Q: The target is small ribosomal subunit protein uS11 from bacteria: MARRESKRSKIKRTISNGRANIHATFNNTIVTISDPQGNVVVWGSAGSSGFKGSRKSTPFAARKAAEVVIRAAKDLGLRELDVFVKGPGPGREAAIRAIQASGVKVRSISDVTPIPHNGVRPPKKRRV

The starting binder is a nanobody, numbered sequentially: QVQLQESGGGLVQAGDSLRLSCAASGRTISDYSMGWFRQAPGKEREFVAASGDITYYADSVKGRFTISRNNAKNTVYLQMNSLKPEDTAVYYCVAVESEVPSIRSFYTGDNYWGQGTQVTVSS

Predicted complex (target, then binder):
Amino acid sequence: MARRESKRSKIKRTISNGRANIHATFNNTIVTISDPQGNVVVWGSAGSSGFKGSRKSTPFAARKAAEVVIRAAKDLGLRELDVFVKGPGPGREAAIRAIQASGVKVRSISDVTPIPHNGVRPPKKRRV
Amino acid sequence: QVQLQESGGGLVQAGDSLRLSCAASGRTISDYSMGWFRQAPGKEREFVAASGDITYYADSVKGRFTISRNNAKNTVYLQMNSLKPEDTAVYYCVAVESEVPSIRSFYTGDNYWGQGTQVTVSS
Repeated sequence: MARRESKRSKIKRTISNGRANIHATFNNTIVTISDPQGNVVVWGSAGSSGFKGSRKSTPFAARKAAEVVIRAAKDLGLRELDVFVKGPGPGREAAIRAIQASGVKVRSISDVTPIPHNGVRPPKKRRV
Repeated sequence: QVQLQESGGGLVQAGDSLRLSCAASGRTISDYSMGWFRQAPGKEREFVAASGDITYYADSVKGRFTISRNNAKNTVYLQMNSLKPEDTAVYYCVAVESEVPSIRSFYTGDNYWGQGTQVTVSS
């Protein structure tokens, strides 16, 4: 029977295999850990760390976000993951390195950054 | 301490829409990551949606449910569209204090939960 007022509690969740999604934009680096079905378990970003303006886009802020996120995932039992990286932001490598240094087995690292050019062909010279 | 009260549950038909509200008191919701979980009879609570720096949805509800918040009213909402019988559950609002400004988790810290609101979707 539920009580009438809110209470502190936690839910049990264990995860041994997962995915890490690193979204590194020029403005921010976001690290998300999910289960193999893509359900989010823990997440964090450089921007939510209290850094303002250009500081939230730094490699240091990105490393801190990744370190805290991966530690939380390890506390839930994470042993292995695949890493998916998107975007060219300055925190990209720092976040990857933090995950690699975490003691979790990295099965793969994939760059899923969209190709920025769209159908550009060599120019046809006006010379015929 | 934050106190959470859900409302807006009820009995609806498959395909209908319903909006749940979670009114917070004691603290402002801007201090928390907010989320929704649900628990069907005989099952464990499962993640539905989270609102914070980034919005997240469980795969089973993505595209149908939308989480939002109104900081001025200190309230979090869950708009549920295209409801299915498998969405039948008690829906709980949850508030998570950040241990570090850059991280949120519903599973590694102590969290504040509401009492729940029943949603029943008949076929």

A: Every structure and binding effect discussed here is computed, not measured.

Q: What happens when the binder takes Tyr56 to Phe in CDR2, with Ser105 to Asp and Tyr107 to Gly in CDR3?

A: This variant is predicted to bind much more weakly, so the starting design remains the template. No reliable pose emerges. Phe cannot make Tyr56's hydrogen bond to target Thr32, Asp puts a charge beside target Val42, and Gly removes the ring lying against target Ile11, Arg13, Val41 and Leu76. Any of these could be responsible.

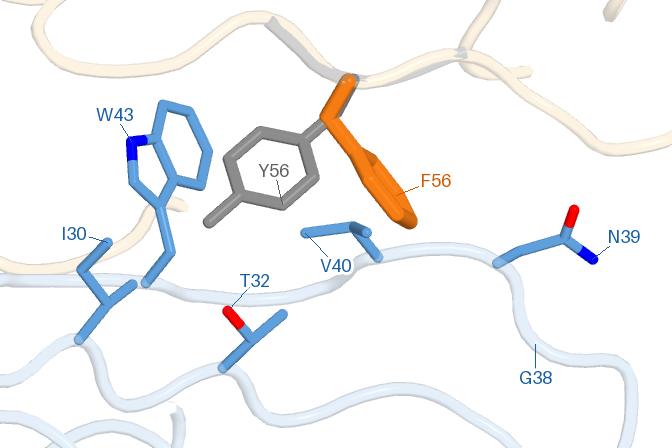
Tyr56 to Phe on the template's pose near target Thr32, Val40 and Trp43, with the old side chain gray, the new orange and the target blue. Throughout, dashed lines are the polar contacts of just the one model drawn; the text counts only contacts that most of the models share.

Q: What about Tyr56 to His, with Val100 to Thr and Ile103 to Val in CDR3?

A: The calculation favors it, and it becomes the template. Val103 keeps the hydrophobic contacts with target Val42, Val68 and Val69 and adds Ala72. His56 retains only target Val40, and position 100 has no lasting contact before or after. Binder Tyr107 gains a hydrogen bond to target Arg13, while binder Asp53 loses one to target Ser45. No single mutation can take the credit.

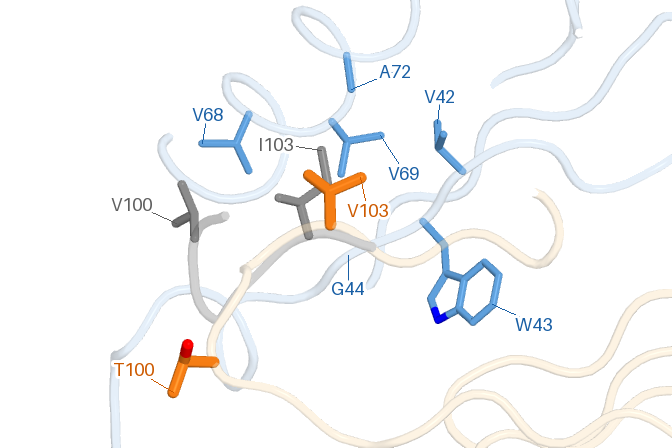
Ile103 to Val and Val100 to Thr, with target Val42, Val68, Val69 and Ala72.

Q: And Ser33 to Asn in CDR1, Tyr57 to Phe in CDR2 and Tyr107 to Ser?

A: A far weaker binder is expected, with no dependable pose. In the template, Ser33 rests on target Trp43 and Tyr57 only grazes the target. Ser107 is probably too short to replace tyrosine's packing and its hydrogen bond to target Arg13.

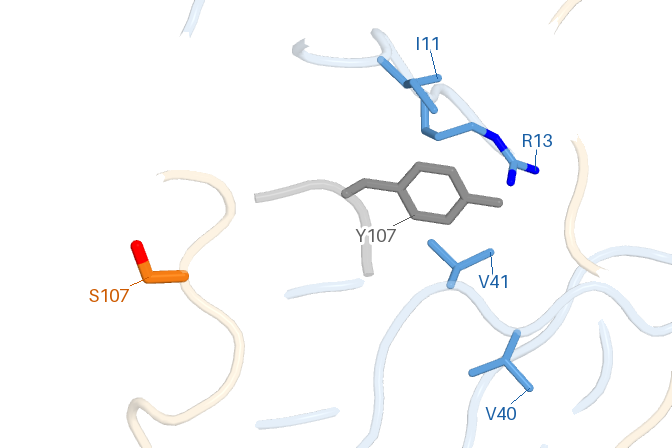
Tyr107 to Ser on the template's pose, near target Ile11, Arg13 and Val41.

Q: How do His56 to Lys and, in CDR3, Phe106 to Gln, Gly109 to Asp and Tyr112 to Leu fare?

A: They underperform badly in silico, and the binder cannot be placed reliably. Positions 109 and 112 have no persistent contact in the template. Swapping the rings against target Val40 and Trp43 for flexible, polar Lys56 and Gln106 may be the larger cost.

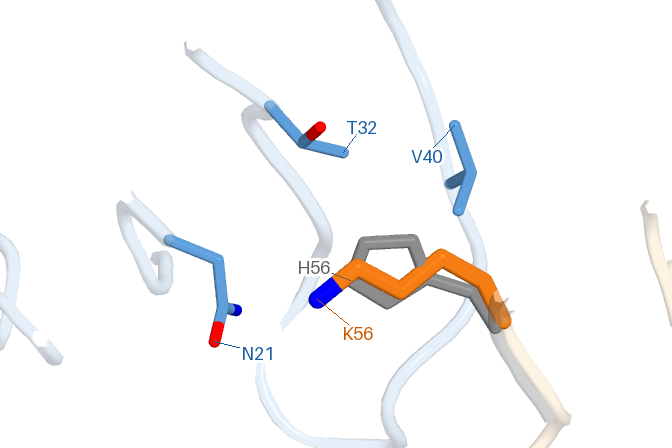
His56 to Lys on the template's pose, near target Thr32 and Val40.

Q: What of Tyr57 to Arg, Ser105 to Phe and Phe106 to Asn?

A: These are predicted to weaken binding greatly, leaving no convincing pose. The template's Ser105 hydrogen-bonds to the backbone of target Val41 and sits against Val42, where Phe offers bulk and no hydroxyl. Asn106 also removes a ring from target Trp43.

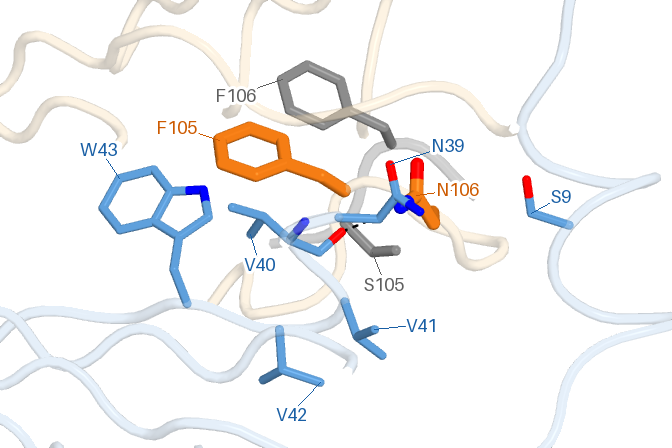
Phe106 to Asn and Ser105 to Phe, with target Val41, Val42 and Trp43.

Q: What do Ser33 to Thr and, in CDR3, Arg104 to Phe do?

A: The pair is predicted to bind more tightly and is carried forward. Phe104 keeps the backbone hydrogen bond and packing with target Trp43, and adds contact with Ser48. Thr33 stays on that tryptophan and binder Val96 joins it, although Tyr107 loses its hydrogen bond. More nonpolar surface around the target's indole ring plausibly helps.

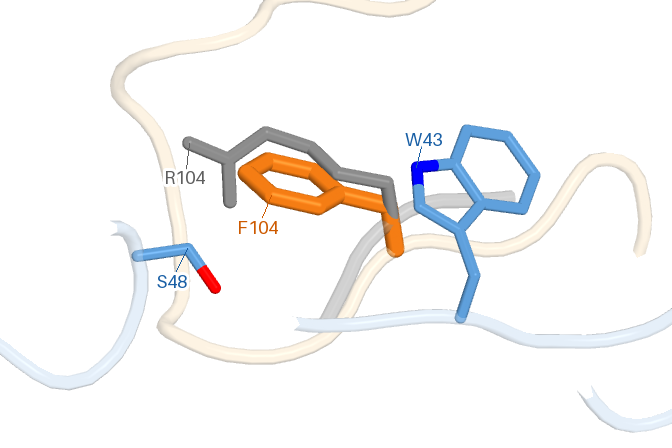
Arg104 to Phe, with target Trp43 and Ser48.

Q: What about Ser102 to Ile and Phe104 to Leu, both in CDR3?

A: The calculation strongly disfavors them. Ile102 touches target Ser49 but lacks the hydrogen bond that Ser102's backbone makes to Ser48. Leu104 holds on to target Trp43 but no longer reaches Ser48. Both thus withdraw from the same target serine, which may explain the drop.

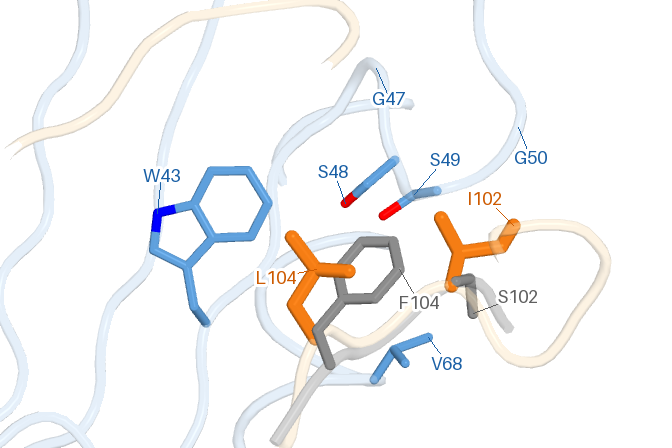
Ser102 to Ile and Phe104 to Leu, with target Trp43, Ser48 and Ser49.

Q: And Asp53 to Gly and Ile54 to Ala in CDR2, with Val103 to Leu and Asn111 to Gln in CDR3?

A: This variant outperforms the template in silico and replaces it. Val103 by now touches only target Ala72, whereas the longer Leu also covers Val42, Val68 and Val69. Gln111 keeps the backbone hydrogen bond with target Ser9 and adds packing on Ile11.

Position 53 stays marginal, and Ala54 trades target Val40 and Trp43 for Ile30. The smaller residues may let CDR2 settle differently: binder Ala50 now packs on target Trp43, and the Gly52 backbone hydrogen-bonds to it. The gains apparently outweigh losing binder Asp59's salt bridge to target Arg19.

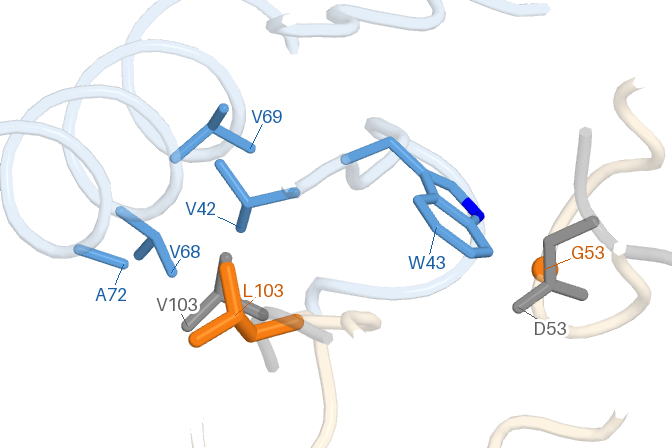
Val103 to Leu and Asp53 to Gly, with target Val42, Trp43, Val68, Val69 and Ala72.

Q: What follows from His56 to Phe, Leu103 to Ile and Gln111 to Asn?

A: Binding is predicted to be much weaker. Phe56 loses the contact His56 now has with target Trp43, and Ile103 misses target Val69. The shorter Asn111 gives up both target Ile11 and the backbone bond with Ser9. Binder Gly52's hydrogen bond goes too, so these chemically mild swaps seem to loosen several patches at once.

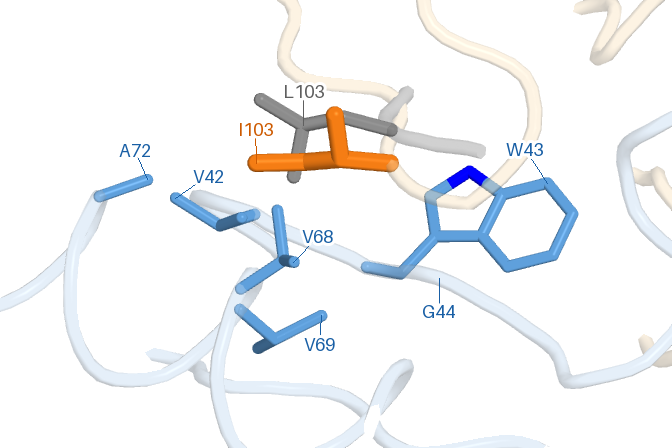
Leu103 to Ile, with target Val42, Val68, Val69 and Ala72.

Q: What about Gly52 to Val in CDR2, with Phe106 to Met?

A: They are heavily disfavored by the calculation, and no trustworthy pose results. Phe106 only brushes the target in this template, though it could support the loop. Gly52 bonds to target Trp43 through its backbone, and branched Val may obstruct that close approach.

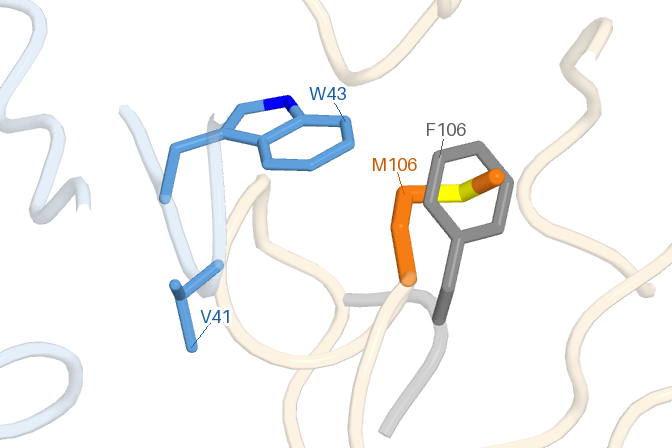
Phe106 to Met on the template's pose, near target Val41 and Trp43.

Q: And Phe104 to Leu, Tyr107 to Val and Tyr112 to Lys?

A: This is expected to be a much weaker binder, without a credible pose. It removes the rings that lie on target Trp43 and Ser48, on Arg13 and Val41, and on Arg8, respectively. Lys112 might also be repelled by target Arg8.

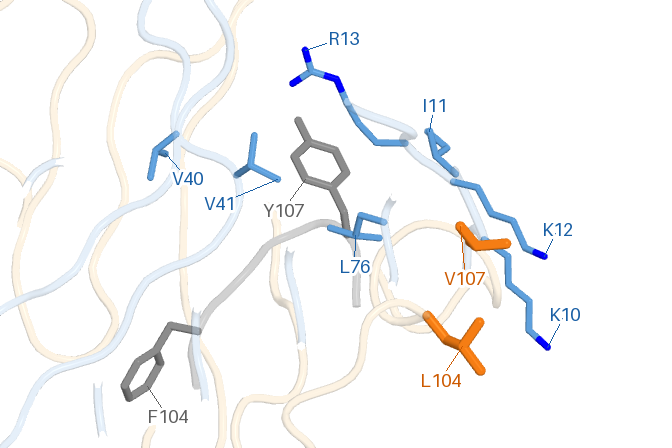
Tyr107 to Val and Phe104 to Leu on the template's pose, with target Ile11, Arg13 and Val41.

Q: How do Gly53 to Asp, Ala54 to Pro and Phe104 to Arg compare?

A: Predicted binding is essentially unchanged, and the template stays. Arg104 keeps target Trp43 but loses Ser48, and binder Gly52 loses its hydrogen bond. Asp53 makes no lasting contact, while Pro54 keeps target Ile30 and adds Trp43, perhaps offsetting the losses.

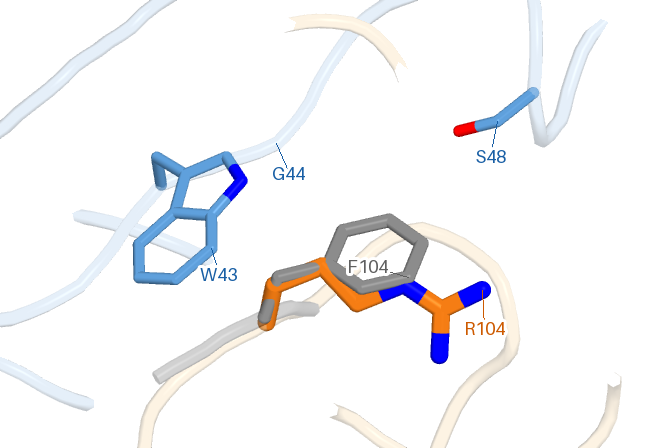
Phe104 to Arg, with target Trp43, Gly44 and Ser48.

Q: What about His56 to Leu with Ser102 to Asn?

A: Together they are predicted to weaken binding. Asn102 preserves the contacts with target Ser48 and Ser49 and even adds a hydrogen bond to the Ser48 backbone. Leu56 keeps target Val40 and Trp43 but loses Thr32, which may matter more, though neither mutation appears alone.

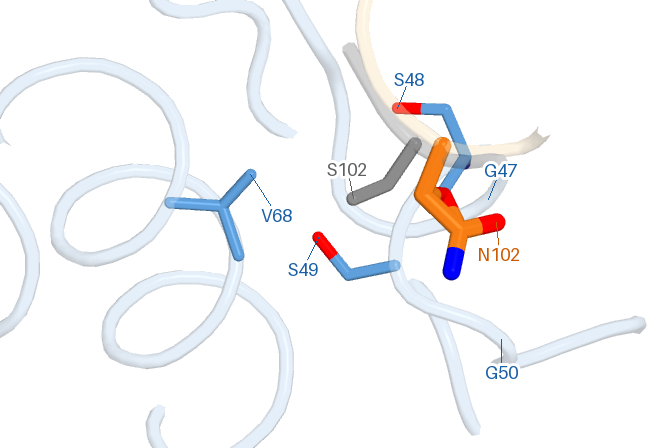
Ser102 to Asn, with target Ser48 and Ser49.

Q: And Phe104 to Arg with Gln111 to Asn?

A: The variant underperforms in silico. Both positions keep their backbone hydrogen bonds, but packing on target Ser48 and Ile11 is lost, and new hydrogen bonds from binder Pro101 and Trp113 do not make up for it. Since Arg104 is tolerated alongside Asp53 and Pro54, Asn111 may be the costlier change, or those partners may compensate.

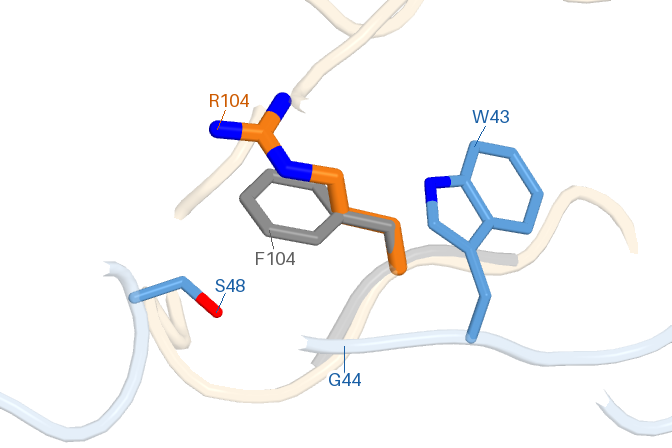
Phe104 to Arg, beside target Trp43 and Ser48.

Q: What do Ala54 to Ser and Ser105 to Glu do?

A: The variant is predicted to bind far more weakly, with no reliable pose. Ser54 brings a hydroxyl to the hydrophobic target Ile30. Glu105, like Asp and Phe earlier, may be too large for the spot where serine bonds to the target's Val41 backbone.

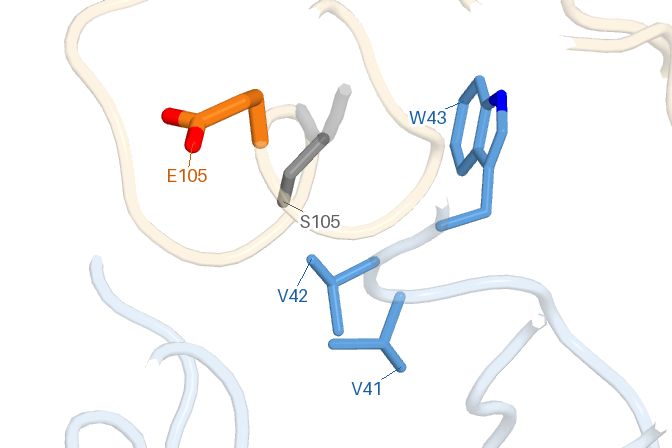
Ser105 to Glu on the template's pose, near target Val41, Val42 and Trp43.

Q: Which design is best overall?

A: The template that introduces Gly53, Ala54, Leu103 and Gln111 and inherits Thr33, His56, Thr100 and Phe104. It has a confidently modelled interface and is predicted to bind far more tightly than the start: QVQLQESGGGLVQAGDSLRLSCAASGRTISDYTMGWFRQAPGKEREFVAASGGATHYADSVKGRFTISRNNAKNTVYLQMNSLKPEDTAVYYCVAVESETPSLFSFYTGDQYWGQGTQVTVSS

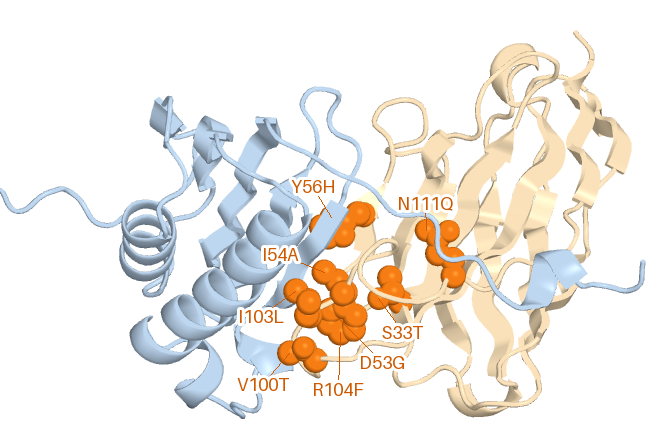
The final complex, with the target pale blue, the binder pale orange and side chains that differ from the start as orange spheres.

Q: What does this target want from a binder?

A: The predictions favor surrounding the target's Trp43 with binder Thr33, Ala50, His56 and Phe104, secured by backbone hydrogen bonds from Gly52 and Phe104. They favor Leu103 on the hydrophobic patch of target Val42, Val68, Val69 and Ala72, and small serines at 102 and 105, hydrogen-bonded to target Ser48 and Val41. Toward the target's basic N-terminus, the best design places Tyr107 on Arg13, Gln111 on Ile11, and Tyr112 and a salt-bridging Asp110 on Arg8.

They disfavor variants with bulky or acidic residues at 105, Val at 52, Leu at 104, Phe, Lys or Leu at 56, or no ring at 106 or 107. Because the mutations always come in groups, each preference remains an inference.